# Editing a nanobody against a sesame ribonuclease H protein

Our target is a ribonuclease H protein from Sesamum, possibly a single domain of it: MKVKWNKPDRGRIKINTDGASKGNPGPSGAGGIARDEKGVAIFAFYEFIGEATNMYAEIFGLFKALQVCQNENIDLIWIKVDAVNLIRLIKEPSKGHRSLQHMLSHINLFLKIVEFKITHIYREGNKTADHLANFACSTKSSKVYREDELHGHITGILKCDSLGIPYIRTK

Our starting binder is a nanobody of 117 residues: EVQLVESGGGLVQPGGSLRLSCAASGGTSGNAITGWFRQAPGKEREFVAAILWSNGRTAYADSVKGRFTISADNSKNTAYLQMNSLKPEDTAVYYCAKLQNLAQEDWGQGTLVTVSS

The predicted pose of the binder on its target:
Amino acid sequence: MKVKWNKPDRGRIKINTDGASKGNPGPSGAGGIARDEKGVAIFAFYEFIGEATNMYAEIFGLFKALQVCQNENIDLIWIKVDAVNLIRLIKEPSKGHRSLQHMLSHINLFLKIVEFKITHIYREGNKTADHLANFACSTKSSKVYREDELHGHITGILKCDSLGIPYIRTK
Amino acid sequence: EVQLVESGGGLVQPGGSLRLSCAASGGTSGNAITGWFRQAPGKEREFVAAILWSNGRTAYADSVKGRFTISADNSKNTAYLQMNSLKPEDTAVYYCAKLQNLAQEDWGQGTLVTVSS
Repeated sequence: MKVKWNKPDRGRIKINTDGASKGNPGPSGAGGIARDEKGVAIFAFYEFIGEATNMYAEIFGLFKALQVCQNENIDLIWIKVDAVNLIRLIKEPSKGHRSLQHMLSHINLFLKIVEFKITHIYREGNKTADHLANFACSTKSSKVYREDELHGHITGILKCDSLGIPYIRTK
Repeated sequence: EVQLVESGGGLVQPGGSLRLSCAASGGTSGNAITGWFRQAPGKEREFVAAILWSNGRTAYADSVKGRFTISADNSKNTAYLQMNSLKPEDTAVYYCAKLQNLAQEDWGQGTLVTVSS
């Protein structure tokens, strides 16, 4: 076999991203989480964007995740998003609105260099990224978490979301 | 401020070789991407090759794969494009660009490569 597709899934960092907007356009946030092959979180983030469209927020979520990947020397990745239109724009960036072209061109340059997969997932499988995006939007705040910073904060956010409990604010 | 200076262009016969250099001055992160692009007369600028400084991963346009090799020398803050088996259709102005944090891009002024008999 000339192709080694079985190997790329090992050590591949799985990245979920999402964007949220209250209105289209409206106050917006982005969120994402990256996990290793064992499911252990490597990084996570949420970022308040200000006034933006849904599509801008979704692209920004991917853009931010890849920026962290570049900074952390992560070059074997699997991008999972629940927006089919985002996948289409990554494959055909010239069809995106002109205001999106700068982010798309930088995303595409990075993706030419790294080994990546991109797949659609249903919203039910993207709850952590969705939660982080909405958290950024609601609190108008931004944060990037690395492995050592992830231990309590993300777990608390996830438990509150799964139980329907309001966000727990940290000091 | 980062300034990029390309060098090594010139006139070469088909089948010949040239080595382009892209020297950067100013502060640069070790996880930047350097890319080579080219623009032939009357055509749009197109991607040629790129290298990730942190680990040396490379990417090439299909039209140059197997003929061109991009490399980087961290000690000289310089990227190189070795161009072999040159064809007339490789004639273009070649630009280097550097992309930091997926956001900040800097471009050189370009160096002309002419492949002609």

Let's look at the site, numbering each chain sequentially rather than by an antibody convention. One helical stretch of the target presents Phe63, Leu66, Gln67, Gln70 and Asn71, followed by a loop bearing Asn73 and Asp75. Another presents His102, His106 and the hydrophobic Leu109, Phe110 and Ile113. The nanobody meets them with its three binding loops, CDR1 to CDR3, and some framework.

Every structure and outcome here comes from a computational prediction, with nothing measured at the bench. Each round is compared with the best design so far, which we call the reference.

## Round 1: p.Leu99Tyr

We begin in CDR3 with p.Leu99Tyr, and predicted affinity increases. Leucine rests against the target's His106 and Leu109. Tyrosine keeps both contacts, and its backbone gains a hydrogen bond to target Gln70. The broader ring may seat the loop better, although neighbouring contacts shift too. Tyr99 enters the reference.

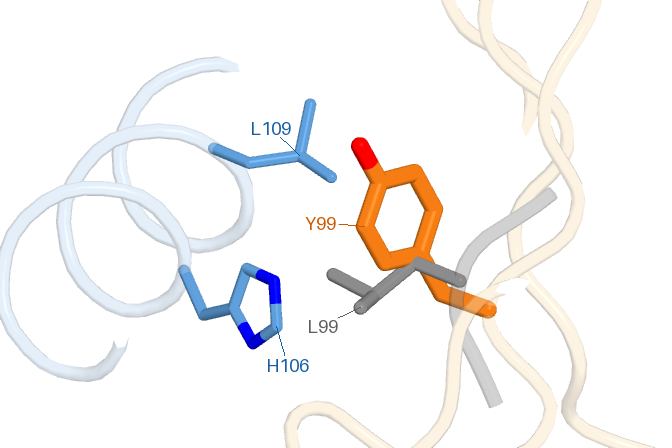
Here is p.Leu99Tyr, with the old side chain gray, the new one orange, and target His106 and Leu109 blue. In every panel, a dashed line is a polar contact in that particular model; a bond that most other predictions lack is treated as absent in the text.

## Round 2: p.Leu52Trp

Next, p.Leu52Trp in CDR2 is predicted to be helpful. Leucine reaches only Ile113 on the target, whereas tryptophan also meets Gln70, Asn73, Asp75, Phe110 and Val114. Its large, flat ring system seems to fill the space between the hydrophobic helix face and the polar loop. We carry Trp52 forward.

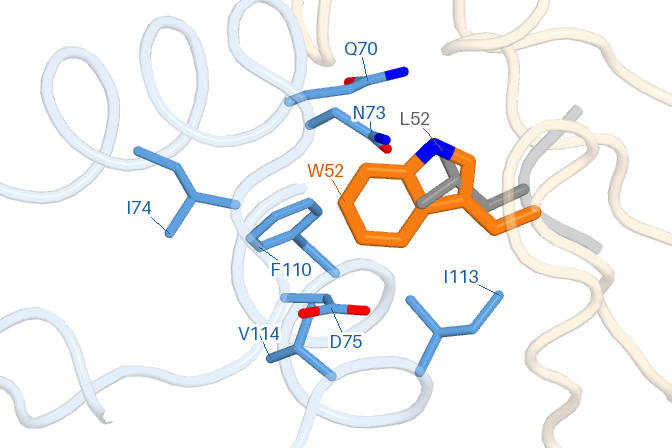
The edit p.Leu52Trp among target Gln70, Asn73, Asp75, Phe110, Ile113 and Val114.

## Round 3: p.Gln100Tyr + p.Glu105Trp

With p.Gln100Tyr + p.Glu105Trp, both in CDR3, predicted affinity decreases. Binder Gln100 bonds to target Gln70 through its backbone, while tyrosine only grazes Gln70 and Asn71. At binder position 105, light contact with the target's histidines gives way to a hydrogen bond to His106 and packing against His106 and Leu109. Meanwhile, binder Tyr99 loses its contact with His106, so the new tryptophan may compete for that surface. Either edit could be responsible, and we keep neither.

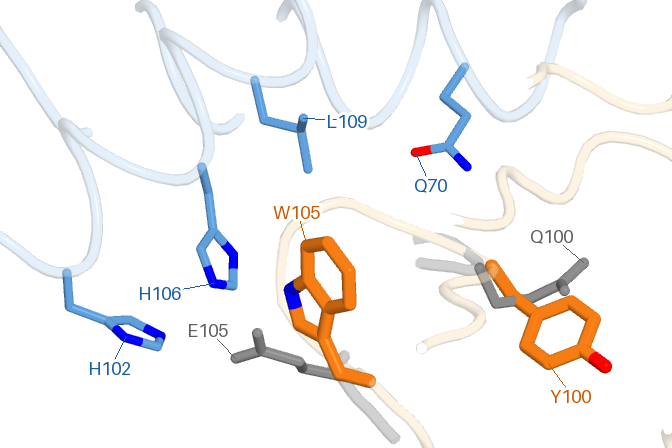
The edits p.Gln100Tyr + p.Glu105Trp beside target Gln70, His102, His106 and Leu109.

## Round 4: p.Ala32Pro + p.Asn55Tyr

Spanning CDR1 and CDR2, p.Ala32Pro + p.Asn55Tyr is predicted to be harmful. Proline, like alanine, merely brushes target Gln70. Tyrosine exchanges the asparagine's hydrogen bond to target Asp75 for packing against Trp5, Asn73 and Asp75, plus a bond to the Asn73 backbone. Notice that added contact need not pay. Perhaps proline strains its loop, or the exchange is a poor one. The reference stands.

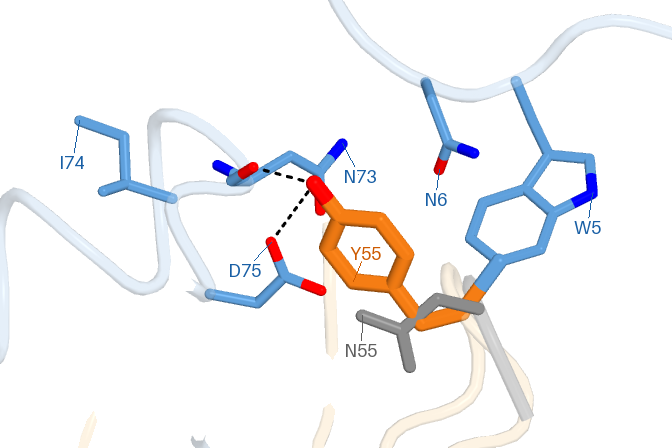
A view of p.Asn55Tyr with target Trp5, Asn73 and Asp75.

## Round 5: p.Ala32Asn

Now we try p.Ala32Asn alone, and predicted affinity stays about the same. Both side chains only skim target Gln70, so the new amide apparently finds no useful partner from this CDR1 position. We retain alanine.

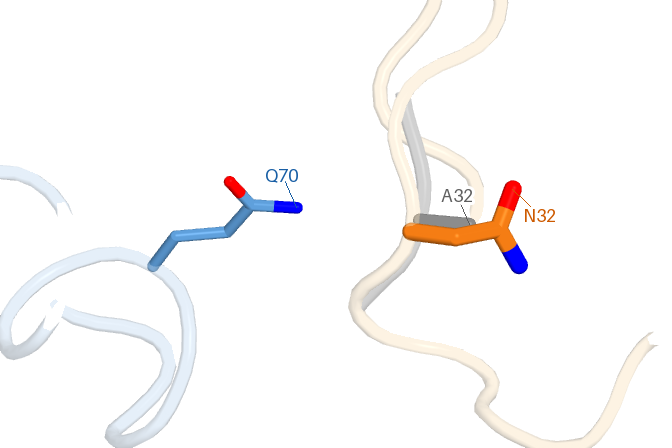
The edit p.Ala32Asn next to target Gln70.

## Round 6: p.Asn31His + p.Ala103Gly

When we make p.Asn31His + p.Ala103Gly, predicted affinity increases. In CDR1, histidine preserves the backbone hydrogen bond to target Gln70 and adds packing against Gln70 and Asn71. In CDR3, alanine's contact with target Phe63 is replaced by a bond from the glycine backbone to target His106.

The neighbours adjust as well. Binder Leu102 moves a backbone bond from target His106 to Gln67, and binder Glu105 gains a hydrogen bond to target His102. Glycine's flexibility may let the loop settle, but we cannot divide the credit. Both edits join the reference.

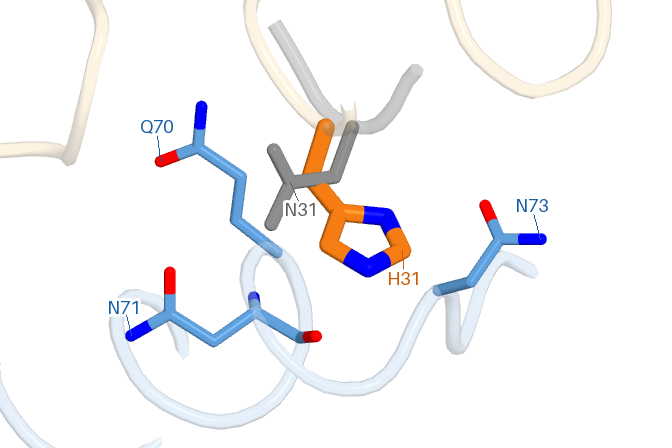
A view of p.Asn31His with target Gln70, Asn71 and Asn73.

## Round 7: p.Glu105Asp

The CDR3 edit p.Glu105Asp is predicted to be harmful. Glutamate hydrogen-bonds to the target's His102 and His106, while aspartate just lies against His102. The charge is unchanged and the side chain is one carbon shorter, which suggests that reach matters here. Glutamate stays.

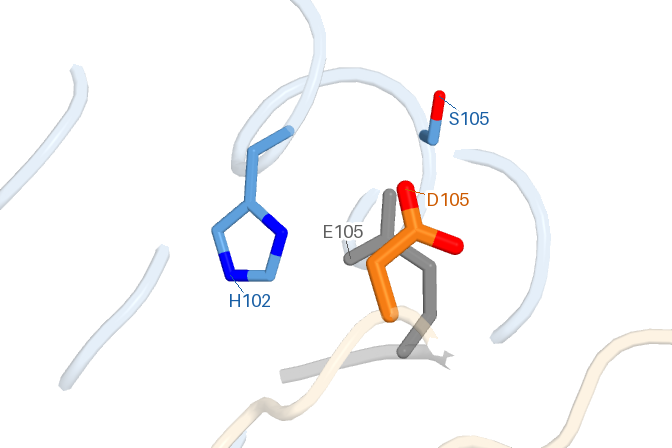
The edit p.Glu105Asp near target His102 and Ser105, with the old binder laid onto the new pose.

## Round 8: p.Arg57Lys

Back in CDR2, p.Arg57Lys is predicted to be harmless, with no clear gain. Lysine gives up arginine's contact with target Val114 and its hydrogen bond to the backbone of target Ile113, but preserves the packing and salt bridge with Asp75. That charge pairing may be the useful part. The reference keeps arginine.

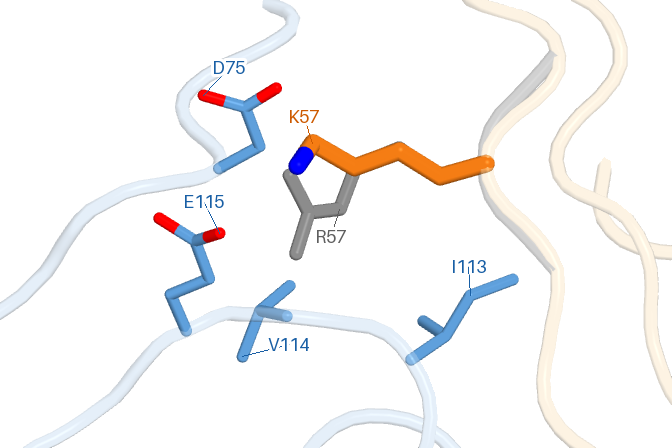
A view of p.Arg57Lys with target Asp75, Ile113, Val114 and Glu115.

## Round 9: p.Ile33Tyr + p.Trp52Asp

With p.Ile33Tyr + p.Trp52Asp, predicted affinity decreases sharply. In CDR1, tyrosine meets the same target residues as isoleucine: Gln70, Phe110 and Ile113. Aspartate, however, reduces tryptophan's broad footprint to a glancing contact with Ile113. Losing that packing and putting a negative charge by a hydrophobic patch is a plausible cause, though tyrosine's bulk may contribute. We discard both.

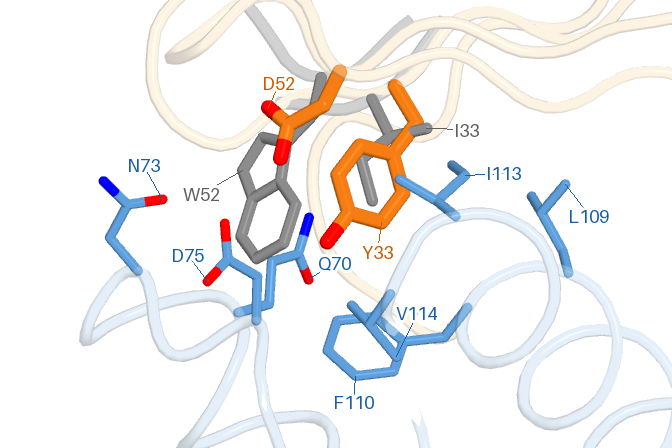
The edits p.Ile33Tyr + p.Trp52Asp among target Gln70, Asp75, Phe110 and Ile113.

## Round 10: p.Ser54Ile

The edit p.Ser54Ile in CDR2 leaves predicted affinity essentially unchanged. Serine's hydroxyl can form a hydrogen bond, and here the residue bonds to target Asn73. Isoleucine packs against that residue instead, which looks like an even trade. Serine remains.

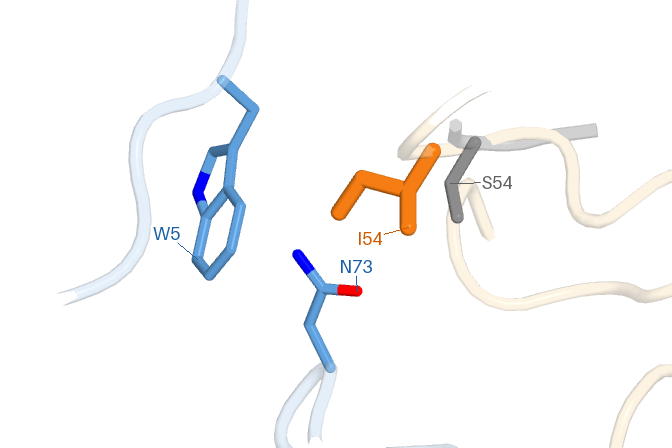
The edit p.Ser54Ile beside target Trp5 and Asn73.

## Round 11: p.Tyr99Gln + p.Gly103Asp

Within CDR3, p.Tyr99Gln + p.Gly103Asp is predicted to be harmful. Glutamine keeps tyrosine's target partners and even adds a hydrogen bond to the His106 backbone. Aspartate loses glycine's bond to His106 and finds no lasting partner. Nearby, binder Gln100 lets go of target Gln70, and binder Leu102 of target Leu66. The loop seems to fit less well, through either edit or both, so the reference is unchanged.

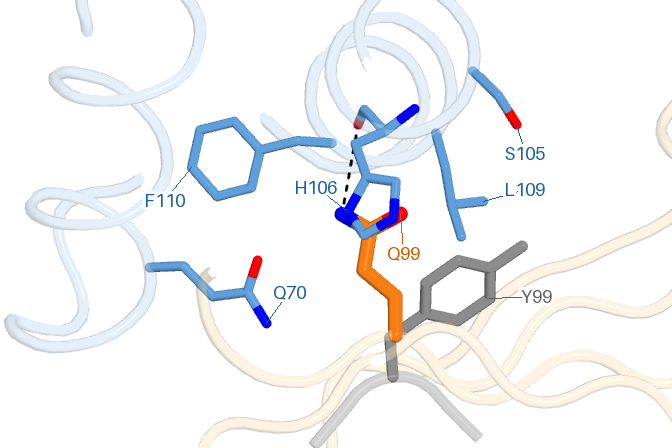
A view of p.Tyr99Gln with target Gln70, His106 and Leu109.

## Round 12: p.Ile33Leu + p.Trp52Met

For p.Ile33Leu + p.Trp52Met, predicted affinity decreases by a large margin. Leucine retains isoleucine's contacts and adds target Leu109. Methionine still covers target Phe110 and Ile113, but misses Gln70, Asn73, Asp75 and Val114. Hydrophobic character alone may therefore be insufficient at binder position 52, although the paired edit prevents a firm conclusion. Neither goes forward.

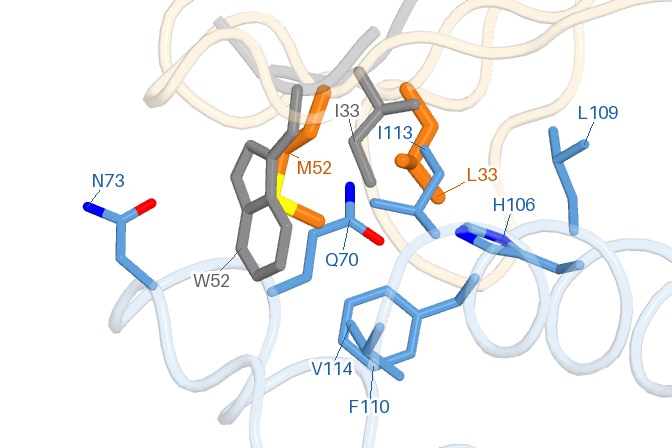
The edits p.Ile33Leu + p.Trp52Met among target Gln70, Leu109, Phe110 and Ile113.

## Round 13: p.Trp52Asn + p.Tyr99Lys

The pair p.Trp52Asn + p.Tyr99Lys is predicted to be very harmful. In the reference, these aromatics cover the target's helix from His106 to Ile113. With a small amide and a positive charge in their places, the binder cannot be positioned reliably, so we have no new contacts to explain the result. We keep both aromatics.

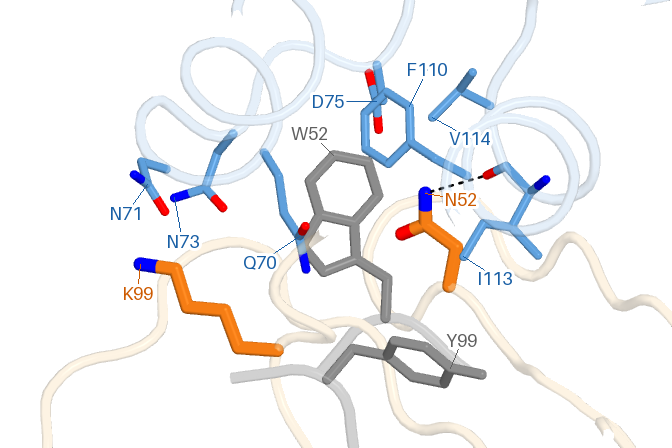
The edits p.Trp52Asn + p.Tyr99Lys with target Gln70, Asn73, Phe110 and Ile113.

## Round 14: p.Asn101Thr

In CDR3, p.Asn101Thr is predicted to be harmless, leaving us about level. Asparagine lightly touches target Gln70 and Asn71, and threonine forms a hydrogen bond to Asn71. Such a bond may do little more than replace one to water. We stay with asparagine.

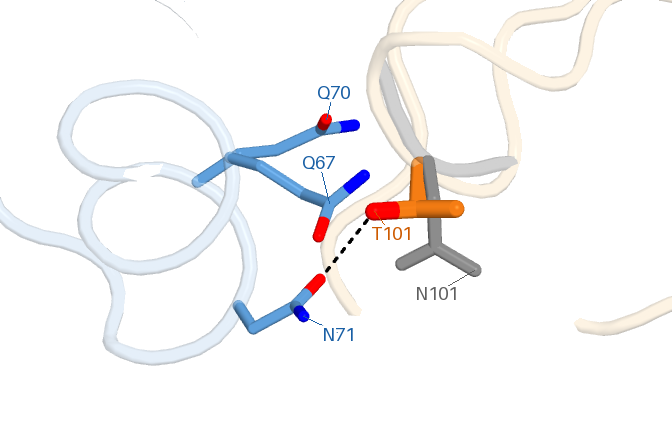
A view of p.Asn101Thr with target Gln67, Gln70 and Asn71.

## Round 15: p.Trp52Leu + p.Leu102Ser

With p.Trp52Leu + p.Leu102Ser, predicted affinity decreases. Leucine at binder position 52 again reaches only target Ile113. In CDR3, serine keeps a backbone bond to target Gln67, but loses the one to Gln70 and all of leucine's packing against Leu66, Gln67, His106 and Phe110. Round 2 suggests that removing tryptophan is costly, while serine's share remains unknown. Both edits are dropped.

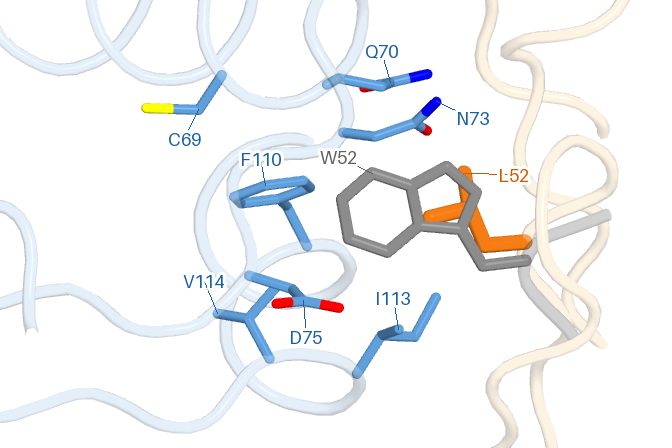
The edit p.Trp52Leu among target Gln70, Asn73, Asp75, Phe110 and Ile113.

## What this target wants

Our best design is the reference from round 6, carrying p.Asn31His + p.Leu52Trp + p.Leu99Tyr + p.Ala103Gly. Its predicted affinity is far above the starting design's, and its interface is modelled with confidence.

Here is its sequence: EVQLVESGGGLVQPGGSLRLSCAASGGTSGHAITGWFRQAPGKEREFVAAIWWSNGRTAYADSVKGRFTISADNSKNTAYLQMNSLKPEDTAVYYCAKYQNLGQEDWGQGTLVTVSS

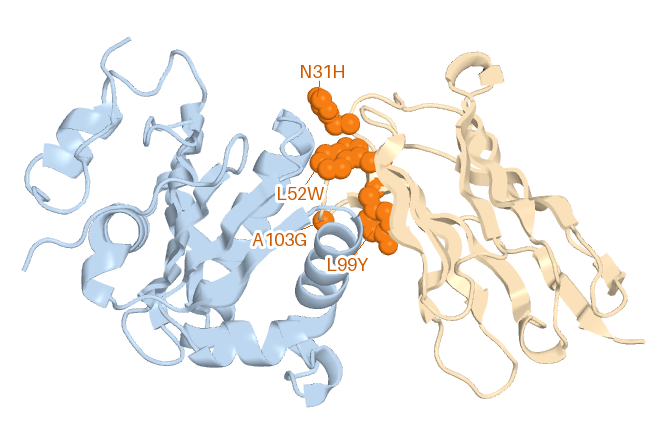
The whole final complex, with the target pale blue, the binder pale orange and the changed side chains as orange spheres.

So what should we take home? The predictions favor large aromatics at two binder positions, each supported by a single edit: Trp52, spanning the target's hydrophobic patch and adjacent loop, and Tyr99, against target His106 and Leu109. They favor the reach of binder Glu105 toward the target's histidines, and binder His31 and Gly103 as a pair.

Around these, the binder's nonpolar Ile33, Phe47, Ala59 and Leu102 supply packing, though none is tested alone, and backbone groups from CDR1 and CDR3 bond to target Gln70. Opposite target Asp75, either arginine or lysine serves at binder position 57. The single edits at binder positions 32, 54 and 101 make little difference.

Finally, the predictions argue against shrinking binder Trp52 or shortening Glu105. More tentatively, because the edits come in pairs, they discourage a small polar residue at 102, a charge at 103, and extra aromatics at 55, 100 or 105. They favor bulk where it fills open space and preserves the contacts around it.